The target was a bacterial isoprenyl transferase.

Target sequence: MPNHVAIVMDGNGRWATQRGLRRTEGHKMGEAVVIDIACGAIELGIKWLSLYAFSTENWKRSAEEVRFLMGFNRDVVRRRRENLKEMGVRIRWVGSRPRLWRSVINELAVAEQMTKYNDVITINYCVNYGGRTEIADATRQIAREVAAGRLNPERISESTISRYMQRPDIPDVDLFLRTSGEQRSSNFMLWQAAYAEYIFQDKLWPDYDRRDLWAACEEYASRNRRFGSA

Starting nanobody, numbered sequentially along the chain: DVQLVESGGGLVQAGGSLRLSCAASGFTDDDLYDYWGRQAPGKGREWVSGIIPEDDYTAYASSVKGRFTISRDNAKNTLYLQMNNLKPEDTALYYCAKSLIGPPNREYWGQGTQVTVSS

The two are predicted to dock like this:
């Protein structure tokens, strides 16, 4: 089984549009899917689950959709954190502060505090996340440490970069999943997923459930058996 | 040079009350969140209550909700935990903490103050 699974939860808008509904209805349907996938990941023994909830590129959507997504993320965290705590989930925010609503940050902070000693599974809730932004911020911090004389530029390595990522304890991604049929990373977990197996699934996120996660993990295991015989 | 110092622990009978204090000094960051944790003998750490200073937003573990109240005196840079209707299972080392929200993650802890609730 993979230790760390990263998921681009795509297709909420398309799911709604196909049914003549507003895009916001697709996002609402996706909430229960997140909970089911968290349960399924625990059942499979997955230790790290990273969920792409809101990207830095999503600010380009309409103001109406952005406002909905901000309130929705705030409210989902508030509604679900007690249940996730009882399940043994450690919840972590991964993302950038600029432009993100203070109310969202506050709910994520409480969820993180409440669950910090849980150890069944860690869920990285990636809000206002961009992989390029994360690398740029790490680079800036490294440059500041060099300028202050605390870091020797001649000793900068891949492990140096890893230590300056937003959450240095996040292990490399083993399995990178994307729903909705698109075959690209969309700026998610760029550094951490350098050696990941990528599986792209056609199902839209509102139709997804833990059985689809099982199928992806079976495919992952099949790939490892083929490479392990080399 | 940052420091968190807890006080106000002690021995108390079941049903009694205590008020814990956490004096903070040397902190210059303004995006720190305050919380109380505890560790009972032979058990892991447990989050008890947190406060978000800008909104006075408070949250509590279900085991203490309705009995404990977290508060803060910004002028004194002091965090409080009022503990009422104490039970033997509240016996623990109580510590305060300050956590920076988001990356880079930084967290500071005090040494703790012992609370013992006798039946």
């Amino acid at each position: 089984m993979p230790n760390h699974v990263a998921i681009v939860m795509d297709g909420n808008g398309r799911w709604a549009t196909q049914r003549g509904l507003r895009r916001t209805e697709g996002h609402k349907m996706g909430e229960a899917v997140v909970i089911d996938i968290a349960c399924g990941a625990i059942e499979l023994g997955i230790k790290w689950l990273s969920l792409y909830a809101f990207s830095t590129e999503n600010w380009k959507r309409s103001a109406e959709e952005v406002r909905f997504l901000m309130g929705f993320n705030r409210d989902v965290v508030r509604r679900r954190r007690e249940n996730l705590k009882e399940m043994g989930v450690r919840i972590r925010w991964v993302g950038s502060r600029p432009r993100l609503w203070r109310s969202v940050i506050n709910e994520l902070a409480v969820a993180e505090q409440m669950t910090k000693y849980n150890d069944v599974i860690t869920i990285n809730y990636c809000v206002n996340y961009g992989g390029r932004t994360e690398i740029a911020d790490a680079t800036r911090q490294i440059a500041r440490e060099v300028a202050a004389g605390r870091l020797n530029p001649e000793r900068i390595s891949e492990s140096t970069i890893s230590r300056y990522m937003q959450r240095p304890d996040i292990p490399d991604v083993d399995l990178f999943l994307r729903t909705s049929g698109e075959q690209r990373s969309s700026n998610f977990m760029l550094w951490q997923a350098a050696y990941a197996e990528y599986i792209f699934q056609d199902k839209l996120w509102p139709d997804y459930d833990r059985r689809d996660l099982w199928a992806a993990c079976e495919e992952y295991a099949s790939r490892n058996r083929r490479f392990g015989s080399a | 040079d940052v420091q968190l110092v807890e006080s106000g622990g002690g021995l108390v009978q079941a049903g009694g009350s205590l008020r814990l204090s956490c004096a903070a000094s040397g902190f210059t960051d303004d995006d720190l969140y305050d919380y109380w944790g505890r560790q009972a003998p032979g058990k892991g750490r447990e989050w008890v209550s947190g406060i978000i200073p800008e909104d006075d937003y408070t949250a509590y573990a279900s085991s203490v909700k309705g009995r404990f109240t977290i508060s803060r005196d910004n002028a004194k840079n002091t965090l409080y935990l009022q503990m009422n209707n104490l039970k033997p299972e509240d016996t623990a080392l109580y510590y305060c903490a300050k956590s920076l929200i988001g990356p880079p993650n930084r967290e500071y802890w005090g040494q703790g103050t012992q609370v013992t609730v006798s039946s």

All structures and binding effects described here were computed rather than measured.

Round 1 applied D31G/D34R to the starting nanobody, and predicted binding was far weaker. The binder's Asp31, in CDR1, had formed salt bridges with target Arg97 and Arg102, while its Asp34 only grazed target Gln113. The variant could not be placed reliably. Removing negative charge and adding positive charge near arginines was a plausible cause, though neither mutation was tested alone. The starting design remained the template, meaning the best design so far.

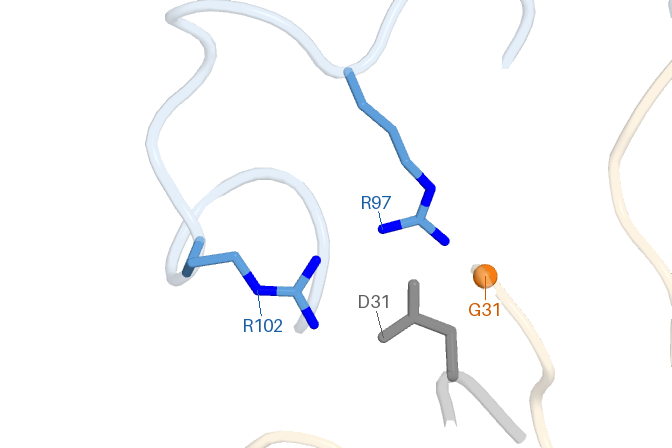
D31G beside target Arg97 and Arg102, with the old side chain in gray, the new one in orange and target residues in blue. In every panel, a dashed line is a polar contact in that particular model; the text goes by what most predictions agree on, which may be fewer bonds.

Round 2, Y33G/Y57F, came out ahead in the prediction. In CDR2, binder position 57 traded a hydrogen bond to target Arg81 for packing against the target's helical Asn106, Glu107 and Val110. In CDR1, removing Tyr33 gave up a hydrogen bond to target Asn106 and contact with target Ala109. The phenylalanine's packing may have outweighed that cost, but the effects could not be separated. Both mutations entered the template.

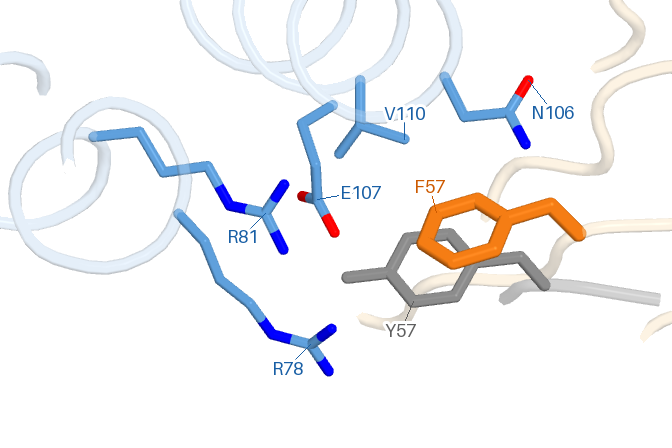
Y57F with target Arg78, Arg81, Asn106, Glu107 and Val110.

Round 3 tried G102Y, which was predicted to be harmful. This CDR3 glycine had lightly touched target Trp93 and Arg167, and the tyrosine merely brushed target Arg97. Meanwhile, the binder's Ile101 lost its packing against target Ala109, and its Pro103 came away from Trp93 and Arg167. The loop probably needed a small or flexible residue here, and the glycine stayed.

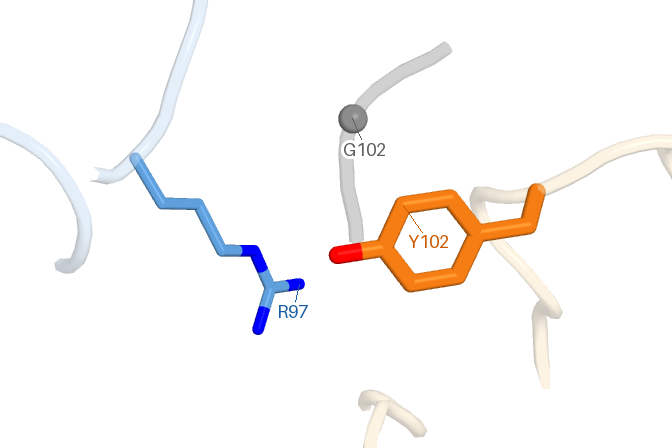
G102Y near target Arg97, with the old binder overlaid on the new pose.

In round 4, G33K/D34R brought a large predicted loss and was dropped. Both CDR1 positions had made only marginal contact with target Gln113, and the variant had no dependable pose to inspect. As in round 1, which shared D34R, a more positive loop may have been a poor match for the target's arginines.

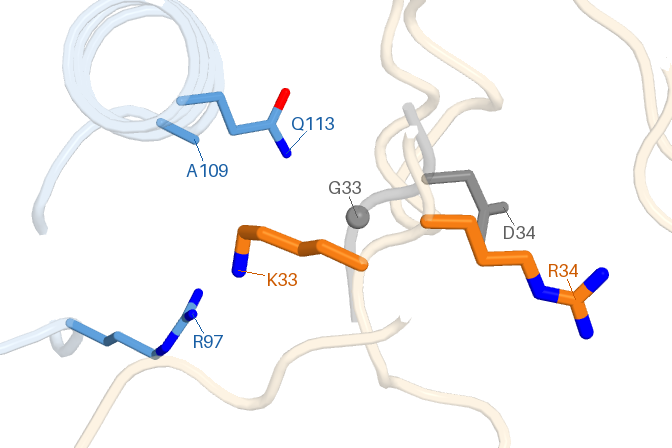
G33K/D34R with target Arg97, Ala109 and Gln113.

With N105W in round 5, predicted binding was stronger. The CDR3 asparagine had scarcely reached target Arg167, whereas tryptophan lay against target Trp93, Val94, Gln166 and Arg167. Its broad ring apparently covered a patch of strand and loop that the shorter side chain could not span. Trp105 joined the template despite some lost packing elsewhere.

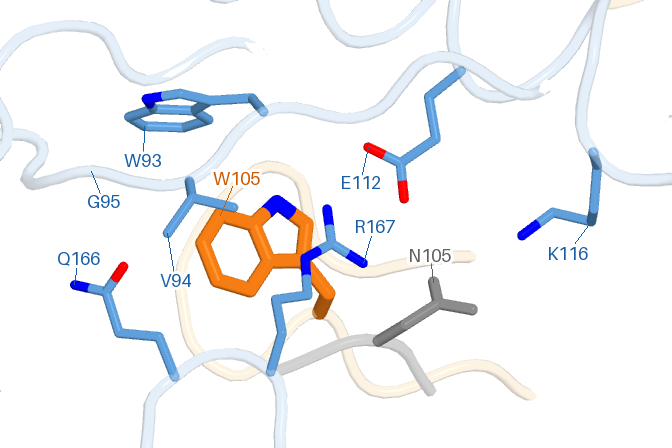
N105W with target residues including Trp93, Val94, Gln166 and Arg167.

Round 6 introduced Y35R/I52Q and came out far behind in the prediction. Binder Tyr35 in CDR1 had rested against target Gln113 and Lys116 and hydrogen-bonded to Tyr117. Binder Ile52 in CDR2 had covered target Asn106, Ala109 and Val110. No trustworthy pose emerged, so a charge placed near lysine and the loss of nonpolar packing were only possible explanations. The template was unchanged.

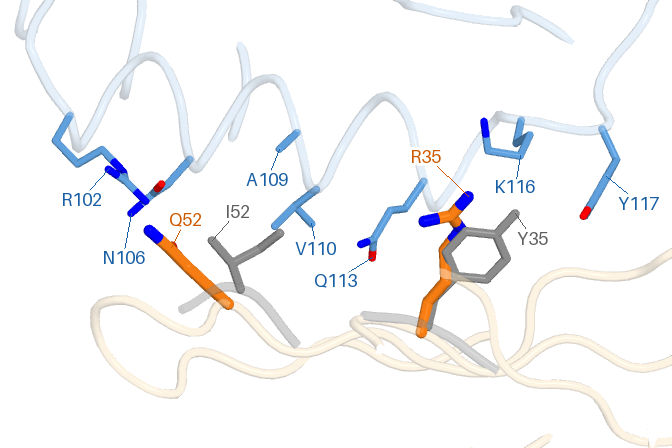
Y35R/I52Q superimposed on the earlier design's pose, with target residues including Asn106, Val110, Gln113, Lys116 and Tyr117.

Round 7, W105G/E107S, was predicted to be harmless, finishing about level with the template. CDR3 lost the tryptophan's packing, and its salt bridge from Glu107 to target Lys116 became a serine hydrogen bond. New contacts may have compensated: the backbone of binder Pro104 hydrogen-bonded to target Arg167, and binder Tyr95 settled against target Tyr117. Tryptophan was thus dispensable in this combination, but the template kept Trp105 and Glu107.

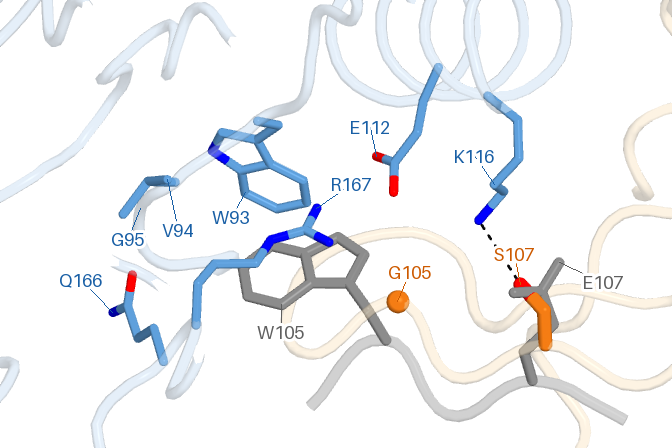
W105G/E107S with target residues including Trp93, Lys116, Gln166 and Arg167.

Y35Q/P104Y, in round 8, made predicted binding much weaker. Binder Gln35 still met target Gln113, but hydrogen-bonded to target Lys116 instead of Tyr117. In CDR3, Pro104 had skimmed target Gln166, and the tyrosine found no steady partner. Binder Asp31 also lost its salt bridge to target Arg102, and binder Ile101 let go of target Arg97 and Ala109, suggesting a disturbance across both loops. Neither mutation was kept.

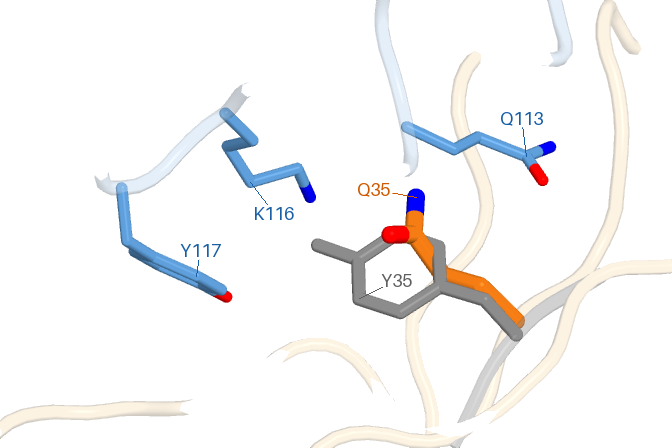
Y35Q beside target Gln113, Lys116 and Tyr117.

Round 9 tested G33Y/G50S and gave a large predicted gain. Both binder glycines had made only glancing contact with target Gln113. The restored Tyr33 lay along target Ile105, Asn106 and Ala109, hydrogen-bonding to Arg102 and Asn106 and, through a backbone bond, to Gln113. Ser50 in CDR2 added its own hydrogen bond to Gln113. The pair seemed to suit a helix offering both nonpolar surface and polar partners, and this variant became the template.

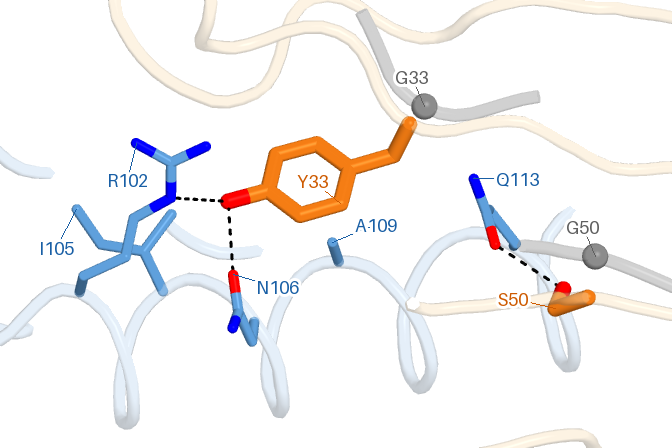
G33Y/G50S with target Arg102, Ile105, Asn106, Ala109 and Gln113.

Round 10 made the single mutation Y33L, which fell far behind in the prediction. Leucine only grazed target Ala109 and Gln113, without the tyrosine's hydrogen bonds or close packing. Backbone bonds from binder Gly102 and Pro103 to target Arg97 disappeared too. This isolated the importance of Tyr33, which stayed in the template, and suggested that hydrophobicity alone was insufficient there.

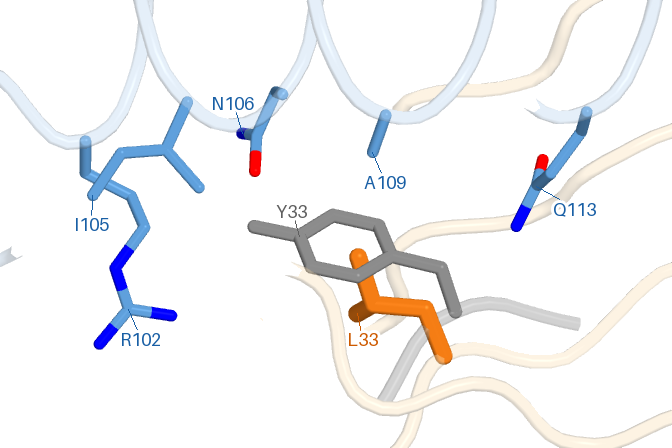
Y33L with target Arg102, Ile105, Asn106, Ala109 and Gln113.

In round 11, Y33I/W105P was predicted to be very harmful. Like leucine, isoleucine hardly reached target Ala109 and Gln113, while proline retained only Arg167 from the tryptophan's patch on the target. The pose shifted, and binder Asp31 lost its salt bridges to target Arg97 and Arg102. Removing both aromatic side chains may have unseated the binder, and the variant was set aside.

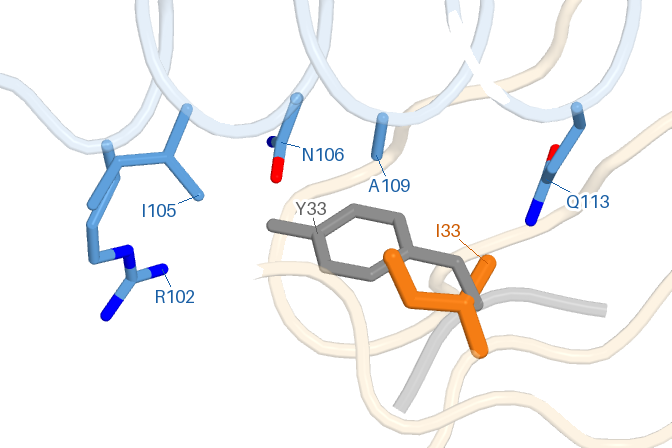
Y33I beside target Arg102, Ile105, Asn106, Ala109 and Gln113.

Round 12 paired W105T/E107N for a large predicted loss. Threonine packed against and hydrogen-bonded to target Arg167, but lacked the tryptophan's wider coverage and the hydrogen bond it made to target Glu112 in this template. Asparagine replaced the salt bridge to target Lys116 with a hydrogen bond. CDR3 also lost backbone bonds to target Arg97, which might explain the contrast with round 7, although the templates differed too. Neither mutation was carried forward.

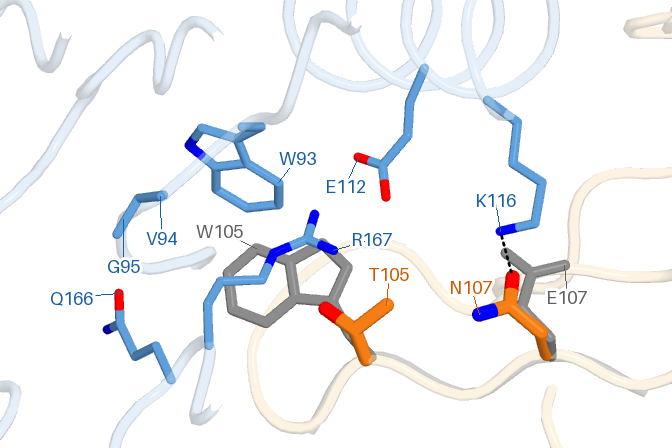
W105T/E107N with target residues including Trp93, Glu112, Lys116 and Arg167.

Round 13, Y33F/W105G, left predicted binding far weaker and the template as it was. Phenylalanine only brushed target Ile105, Asn106 and Gln113, and glycine kept just a faint contact with target Arg167. The tyrosine's hydroxyl may have held its ring against the helix, but the simultaneous loss of tryptophan prevented a firm conclusion.

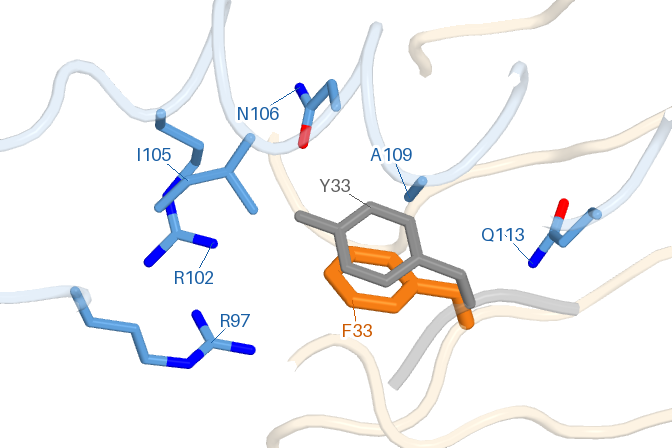
Y33F with target Arg97, Arg102, Ile105, Asn106, Ala109 and Gln113.

With F57Y/W105P, round 14 came out behind in the prediction. Binder Tyr57 kept its contact with target Val110, added packing on Arg78 and regained the hydrogen bond to Arg81. Proline again covered only target Arg167, and binder Glu54 and Asp55 lost their hydrogen bonds to target Asn106. Those losses presumably outweighed the new contacts, and the pair was not kept.

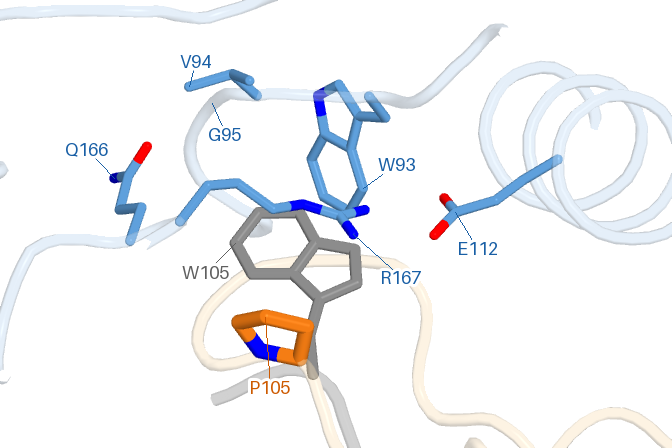
W105P with target residues including Trp93, Val94, Glu112, Gln166 and Arg167.

The best design overall was the round 9 template. It differed from the start by G50S/Y57F/N105W, and its predicted binding was far stronger, with a confidently modelled interface.

Final sequence: DVQLVESGGGLVQAGGSLRLSCAASGFTDDDLYDYWGRQAPGKGREWVSSIIPEDDFTAYASSVKGRFTISRDNAKNTLYLQMNNLKPEDTALYYCAKSLIGPPWREYWGQGTQVTVSS

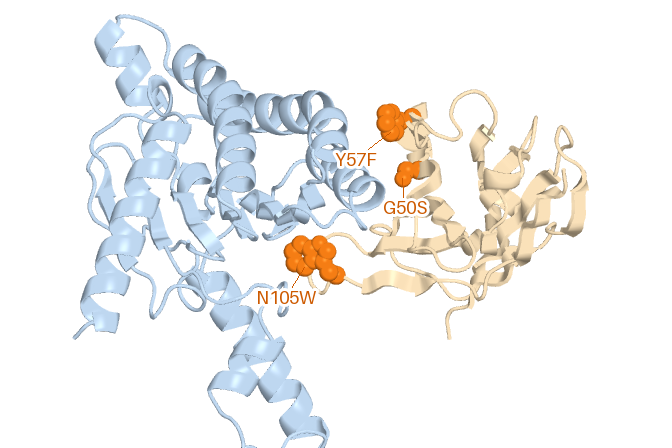
The whole final complex, with the target in pale blue, the binder in pale orange and the side chains that differ from the start as orange spheres.

Against this target, the predictions favored a binder that combined packing with hydrogen bonds along the target's helix from Arg102 to Met114. Tyrosine at binder position 33 had the clearest support, even though an early paired variant came out ahead without it. Around it, the best binder had aromatic Tyr35, Trp47 and Phe57, nonpolar Ile52 and a small hydrogen-bonding Ser50, none tested individually. Its acidic Asp31 faced target Arg97 and Arg102, and its Glu107 faced target Lys116. In CDR3, the predictions preferred glycine at 102 and a broad tryptophan at 105, although glycine at 105 was tolerated alongside Ser107. They argued against extra positive charge in CDR1, aliphatic replacements for binder Tyr33, bulk at binder position 102, and changes that cost CDR3 its backbone bonds to target Arg97.